Shaping a minibinder for the KilA-N domain of fowlpox FPV248

The starting design is a 65-residue minibinder that rests its second and third helices against the KilA-N domain of FPV248, an uncharacterized fowlpox virus protein.

Target sequence: NFCKLSYEDIEIIMMKENEYINATRLCSSRGRDILDWMSKESSVELINELDRINRSCNDYYDYRGIVLNVVSDSETSELYVHRDLILHISHWISPLFSLKVVKFINSY

Starting binder: SEVRRIVAEALAVIDSLKDPEARIVRLLRRFLLEIRALPRHSREDYNEASVSLKILKRIRRKEQQ

Helix 3 supplies most of the interface. It begins beside target Arg55 and Arg64, passes the strand carrying Val67 to Asn69, crosses a largely nonpolar patch around Leu35 and Met38, and ends by the acidic Asp33 and Asp36. Helix 2 lies alongside, meeting target Ser39, Glu41 and Val44.

All structures and binding effects here come from calculation, not experiment. Every replacement is in the binder, and each variant is built on and compared with the parent, the best design up to that point.

1. What does p.Glu44Trp + p.Ser50Gln do to helix 3? In the parent, Glu44 lies against target Arg55 and Arg64, and Ser50 hydrogen-bonds to target Asn69. Predicted affinity falls. Both new residues keep those partners, but binder Arg43 loses target Asp62 and Arg64, and Val51 leaves target Val67. The added bulk may dislodge neighbouring side chains.

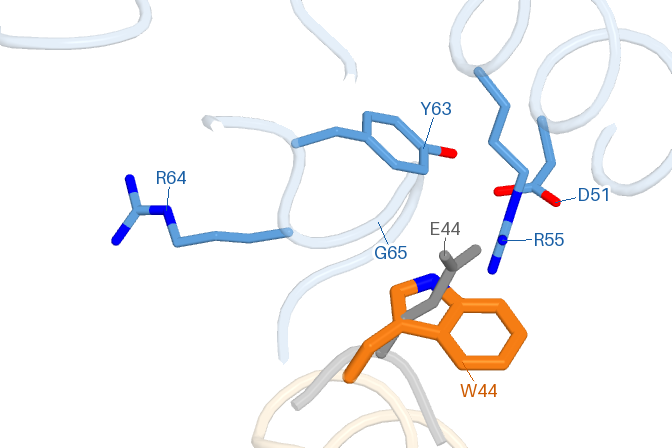
The p.Glu44Trp site, with the old side chain gray, the new one orange, and target residues including Arg55 and Arg64 blue. Here and below, any dashes link polar atoms that lie close in one sampled model; the discussion ignores those that don't recur across predictions.

2. How does p.Phe31Asn + p.Lys54Leu fare? Phe31, on helix 2, has no lasting partner on the target, while Lys54, on helix 3, touches target Leu35 and Leu79 and hydrogen-bonds to Ser77. The modelled interface improves greatly, and this variant becomes the parent. Leu54 keeps only target Leu35, and Asn31 remains unengaged. Leucine may suit this greasy spot by avoiding the cost of stripping water from a charge, though either replacement could contribute.

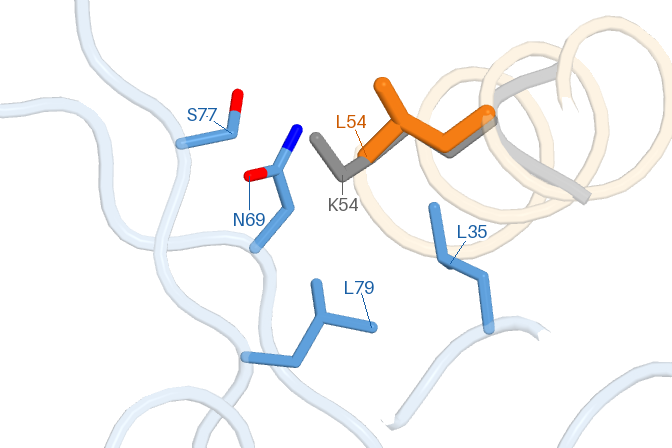
Replacement p.Lys54Leu beside target Leu35, Asn69, Ser77 and Leu79.

3. What follows from p.Asn47Lys + p.Leu54Thr? Asn47, on helix 3, hydrogen-bonds to the target backbone at Arg64 and Asn69 and touches Leu68; Leu54 leans on target Leu35. The pair is predicted to be strongly deleterious. The binder can no longer be placed reliably, so its contacts are unknown. Plausibly, lysine cannot reproduce the short amide's backbone bonds, and threonine offers less nonpolar surface.

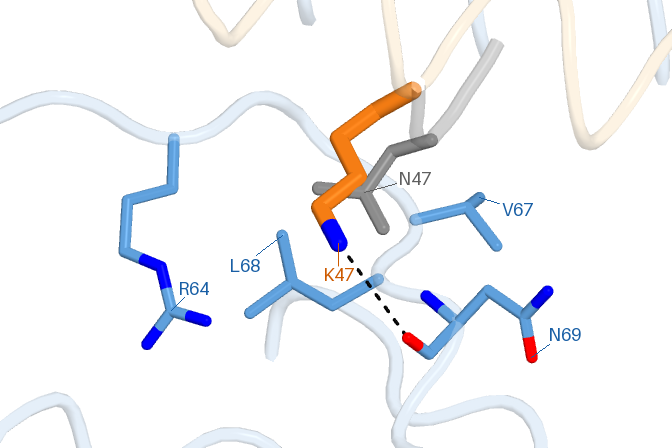
Replacement p.Asn47Lys with target Arg64, Val67, Leu68 and Asn69.

4. Where does p.Asn47Thr + p.Arg58Tyr lead? Asn47 links to the target backbone, and Arg58, late in helix 3, forms salt bridges with target Asp33 and Asp36 while touching Leu35. The modelled interface deteriorates. Thr47 still bonds to target Arg64 and meets Gly65, but gives up Leu68 and Asn69. Tyr58 hydrogen-bonds to target Asp36, probably a poor substitute for charge pairing.

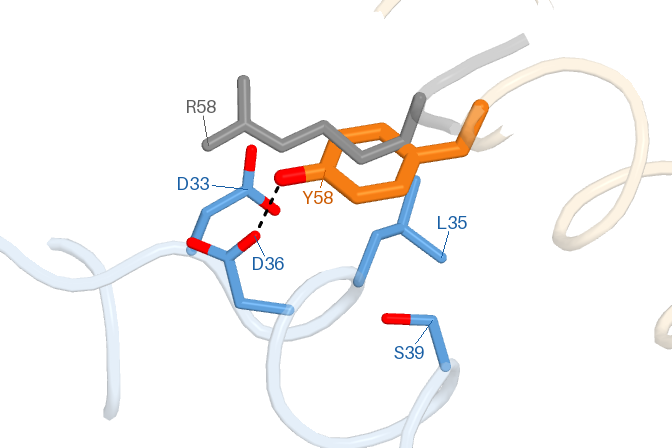
Replacement p.Arg58Tyr among target Asp33, Leu35, Asp36 and Ser39.

5. What happens with p.Arg23His + p.Ile55Gln? Arg23, on helix 2, forms a salt bridge with target Glu41, and Ile55, on helix 3, covers target Met38 and Ser39. Predicted affinity falls sharply. The binder sits differently, with His23 against target Val44 and Ile47, and Gln55 by target Asn69 and Ser77. Losing a charge pair and a nonpolar contact together may undermine the original placement.

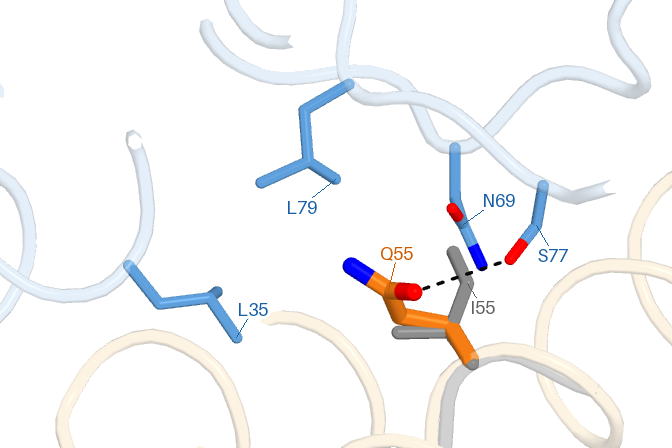
Replacement p.Ile55Gln near target Asn69 and Ser77, with the parent overlaid on the new pose.

6. How does the target receive p.Ser50Thr + p.Ile55Leu? The outgoing serine bonds to target Asn69, and the isoleucine rests on target Met38 and Ser39. The change is predicted to be neutral, so the parent stays. Both new residues preserve those contacts, and Leu55 also reaches target Leu35. Similar chemistry probably explains the similar result, despite some shuffling elsewhere.

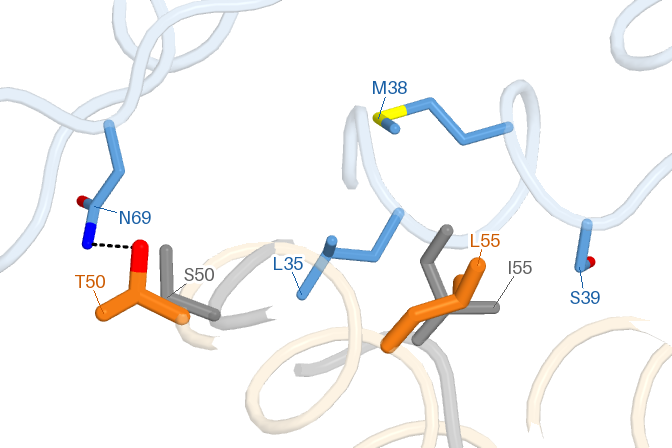
Replacements p.Ser50Thr + p.Ile55Leu with target Leu35, Met38, Ser39 and Asn69.

7. What is the effect of p.Arg43Trp + p.Ile55Tyr? Arg43, early in helix 3, pairs with target Asp62 while lying against the similarly charged Arg64; Ile55 sits on target Met38 and Ser39. This combination is predicted to be severely damaging. Trp43 touches target Arg64 and Leu68, and Tyr55 bonds to the backbone of target Met38, but binder Ile24 loses target Ser39. Tyrosine may crowd the place where both helices meet the target.

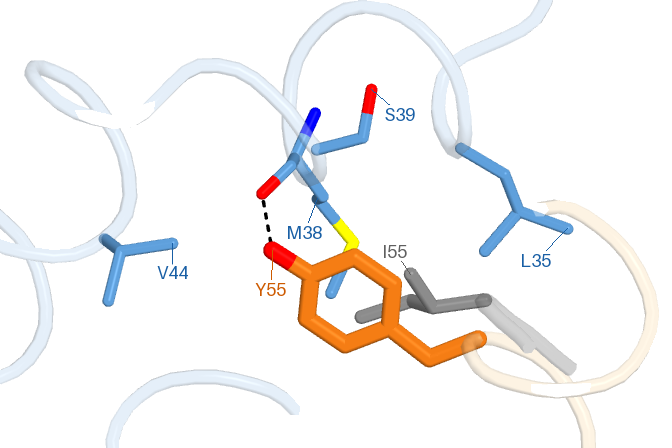
Replacement p.Ile55Tyr against target Leu35, Met38, Ser39 and Val44.

8. And p.Leu27Glu + p.Ile55Tyr? Leu27, on helix 2, contacts target Val44, while Ile55 contacts target Met38 and Ser39. Predicted affinity falls. Glu27 only grazes target Val44 and Asn48. Tyr55 gains backbone hydrogen bonds, yet Ile24 again leaves target Ser39, and Leu54 leaves target Leu35. Crowding remains plausible, and a carboxylate is probably a poor neighbour for valine.

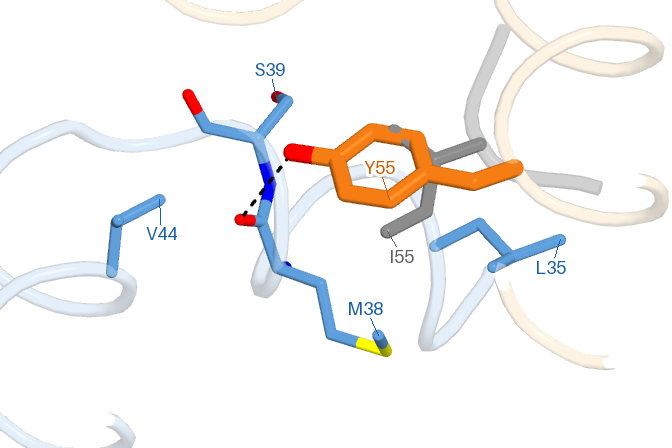
Target Leu35, Met38, Ser39 and Val44 around p.Ile55Tyr.

9. What comes of p.Tyr46Ser + p.Asn47Leu? On helix 3, Tyr46 just brushes target Asn69 and Val71, while Asn47 bonds to the target backbone. The modelled interface deteriorates drastically, leaving no trustworthy arrangement to inspect. Leucine's side chain cannot form hydrogen bonds, which makes position 47 the likelier cause, although the two effects are not separated.

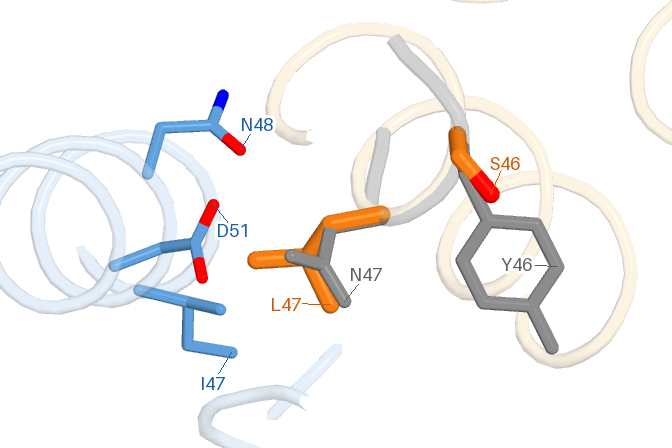
Replacements p.Tyr46Ser + p.Asn47Leu with target Ile47, Asn48 and Asp51, the parent overlaid on the new pose.

10. How does p.Val51His + p.Arg58Tyr compare? Val51, midway along helix 3, touches target Val67, and Arg58 pairs with target Asp33 and Asp36. The variant is predicted to be deleterious. The binder shifts, putting His51 against target Ile47 and Val67, while Tyr58 bonds to target Thr24 and lies along Ser77 to Leu79. Removing the positive charge may release this end of the helix from the aspartates.

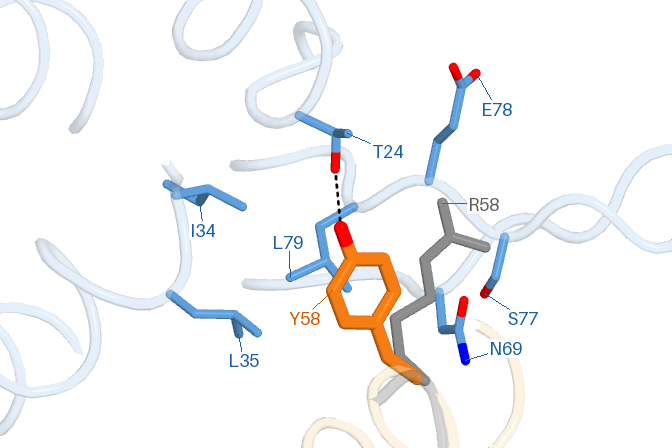
Replacement p.Arg58Tyr near target Thr24, Leu35 and Leu79, with the parent overlaid on the new pose.

11. What does p.Ile24Thr + p.Ser50Val bring? Ile24, on helix 2, rests on target Ser39, and Ser50 hydrogen-bonds to target Asn69. Predicted affinity rises, and both replacements are carried forward. Thr24 bonds to the target backbone at Ser39 and Glu41, while Val50 touches target Asn69 without a hydrogen bond. Binder Leu28 now reaches target Val44, and Asn31 bonds to target Asn48, suggesting that helix 2 is better seated.

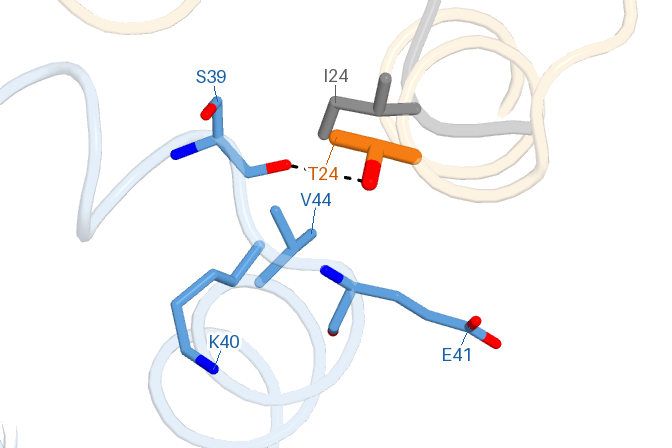
Replacement p.Ile24Thr beside target Ser39, Lys40, Glu41 and Val44.

12. What about p.Glu44Ala + p.Ile55Val? In this parent, Glu44 lies against target Arg55, Tyr63 and Arg64, and Ile55 against target Met38 and Ser39. The pair is predicted to be beneficial and gives the next parent. Ala44 retains target Tyr63 and Arg64, and Val55 keeps the isoleucine's partners. No new contact explains the gain, though smaller side chains may fit with less strain.

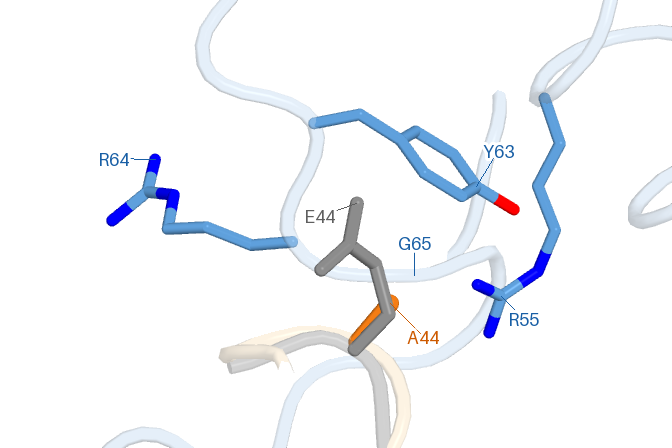
Replacement p.Glu44Ala with target Arg55, Tyr63, Arg64 and Gly65.

13. How does p.Arg23Pro + p.Arg43Glu turn out? Arg23 now simply touches target Glu41, and Arg43 pairs with target Asp62 beside Arg64. Predicted affinity holds roughly level, and the parent is kept. Pro23 still meets target Glu41, while Glu43 forms a salt bridge with target Arg64 but sits near the negative Asp62. Reversing the charge seems to exchange one mix of attraction and repulsion for another.

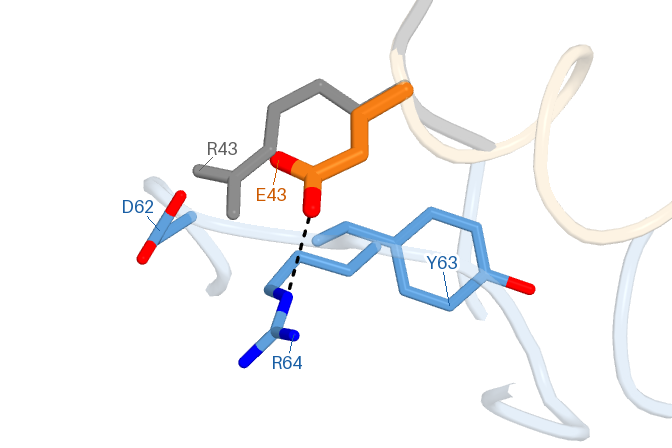
Replacement p.Arg43Glu facing target Asp62, Tyr63 and Arg64.

14. Where does p.Arg43Glu + p.Ile59Lys land? Arg43 has its salt bridge to target Asp62, and Ile59, late in helix 3, touches target Ser39. The replacements are predicted to be tolerated, without displacing the parent. Glu43 again pairs with target Arg64, Lys59 hardly reaches target Ser39, and binder Ser42 gains a hydrogen bond to target Tyr60. These gains and losses may cancel.

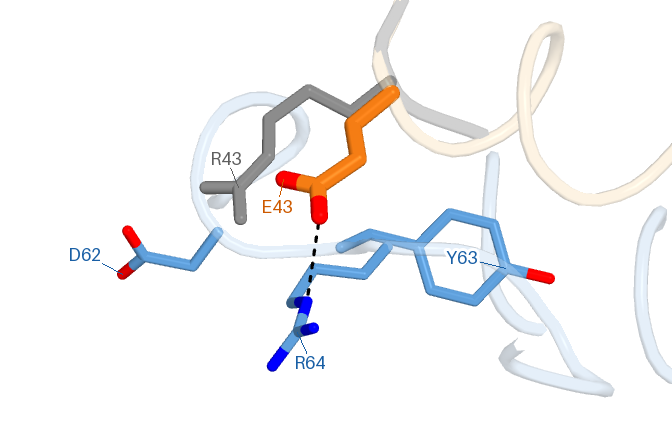
Target Asp62, Tyr63 and Arg64 around p.Arg43Glu.

15. What results from p.Asn31Tyr + p.Asn47Ile? Asn31 hydrogen-bonds to target Asn48, and Asn47 to the backbone of target Arg64 and Asn69. There is a steep fall in predicted affinity, and the binder's placement becomes uncertain. Like leucine, isoleucine at 47 would leave those backbone groups without a partner, though the larger residue at 31 may also matter.

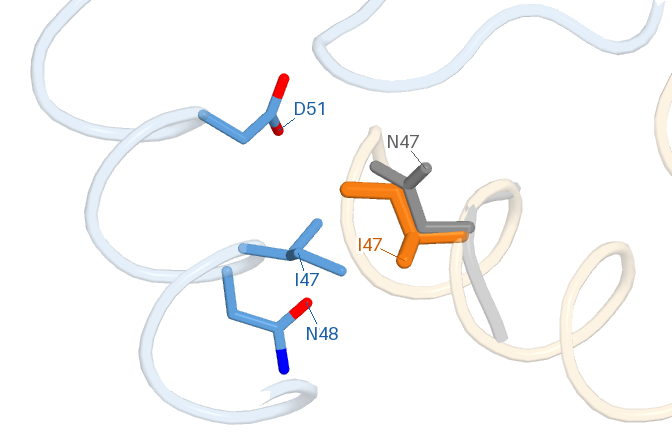
Replacement p.Asn47Ile with target Ile47, Asn48 and Asp51, the parent overlaid on the new pose.

16. How does helix 3 respond to p.Arg43Trp + p.Asp45Trp? The outgoing residues form salt bridges with target Asp62 and Arg55, respectively. The outcome is predicted to be neutral, and neither replacement is kept. Trp43 lies against target Arg64 and Trp45 against target Arg55, where aromatic contact with arginine may offset the lost charge pairs. This points toward Tyr55 as the problem in variant 7, although the parent differs.

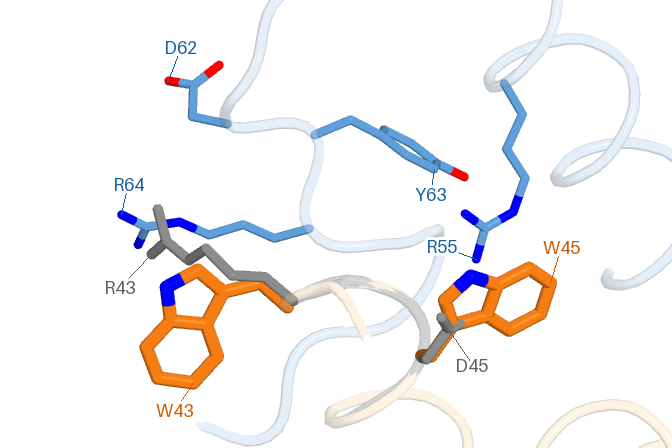
Replacements p.Arg43Trp + p.Asp45Trp with target Arg55, Asp62, Tyr63 and Arg64.

17. What does p.Asn47His + p.Arg58Lys do? Asn47 bonds to the target backbone, and Arg58 pairs with target Asp33 and Asp36. The modelled interface is about as good as before, so the parent stands. His47 keeps the backbone bond to target Asn69, and Lys58 keeps the salt bridges. Each appears to preserve the essential chemistry: a suitably placed hydrogen-bonding group and a positive charge.

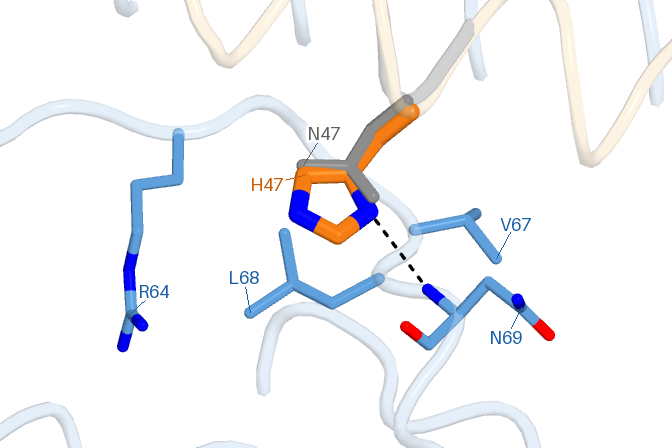
Replacement p.Asn47His beside target Arg64, Val67, Leu68 and Asn69.

18. How does p.Thr24Ala + p.Arg58Lys fare? Thr24 bonds to the backbone of target Ser39 and Glu41, while Arg58 engages the target aspartates. Predicted affinity is essentially unchanged, and the parent remains. Lys58 again holds the salt bridges, and Ala24 touches target Glu41 without hydrogen bonding. The gain in variant 11 may therefore owe more to a smaller residue at 24, or to Val50, than to threonine's hydroxyl.

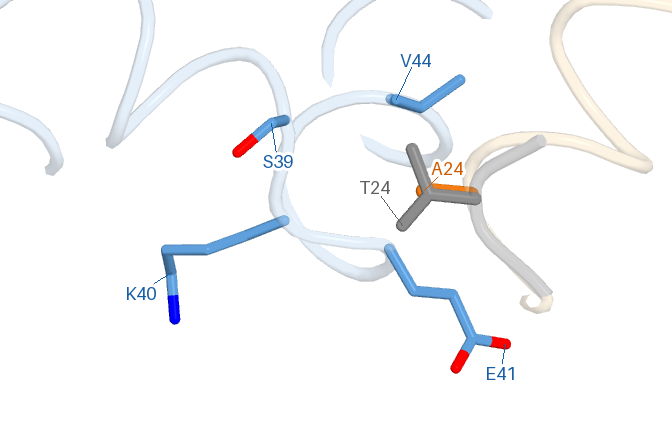
Replacement p.Thr24Ala with target Ser39, Lys40, Glu41 and Val44.

19. What happens with p.Ala44His + p.Asn47Phe? Ala44 nestles against target Tyr63 and Arg64, one turn from Asn47 and its bonds to the target backbone. The pair is predicted to be damaging. His44 hydrogen-bonds to target Asp51 and Arg55, but binder Asp45 loses its salt bridge to that arginine. Phe47 covers target Arg64, Leu68 and Asn69 without bonding, and the lost polar interactions probably outweigh the added ones.

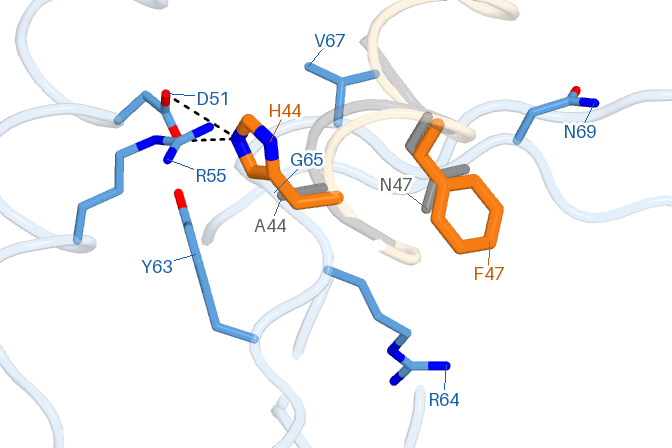
Replacements p.Ala44His + p.Asn47Phe among target Asp51, Arg55, Arg64 and Asn69.

The best design overall is variant 12, predicted to bind far better than the start. It carries p.Ile24Thr + p.Phe31Asn + p.Glu44Ala + p.Ser50Val + p.Lys54Leu + p.Ile55Val.

Its sequence: SEVRRIVAEALAVIDSLKDPEARTVRLLRRNLLEIRALPRHSRADYNEAVVSLLVLKRIRRKEQQ

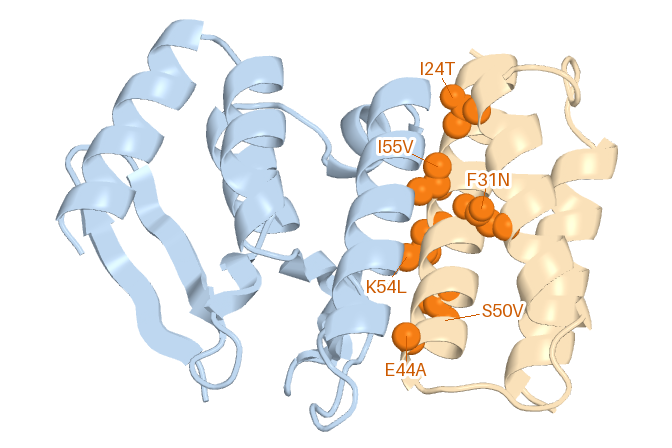
The final complex, with the target pale blue, the binder pale orange, and side chains that differ from the start as orange spheres.

What does this target want from a binder? Because replacements come in pairs, preferences at single positions are inferences. The predictions favor a helix 3 anchored by hydrogen bonding from position 47 to the target backbone around Arg64 and Asn69, using asparagine or histidine. They also favor a positive charge at 58, arginine or lysine, facing target Asp33 and Asp36.

Between these anchors, they favor modest aliphatic side chains: valine at 50 and 51, leucine at 54 against target Leu35, and valine, isoleucine or leucine at 55 over target Met38. Small residues suit 44 and 24, and helix 2 adds leucines at 27 and 28 against target Val44, with Asn31 bonding to target Asn48. Binder position 43 is permissive, accepting either charge or an aromatic ring.

The predictions argue against nonpolar residues, lysine or threonine at 47, tyrosine or glutamine at 55, tyrosine at 58, and large rings at 44, even where these make new contacts.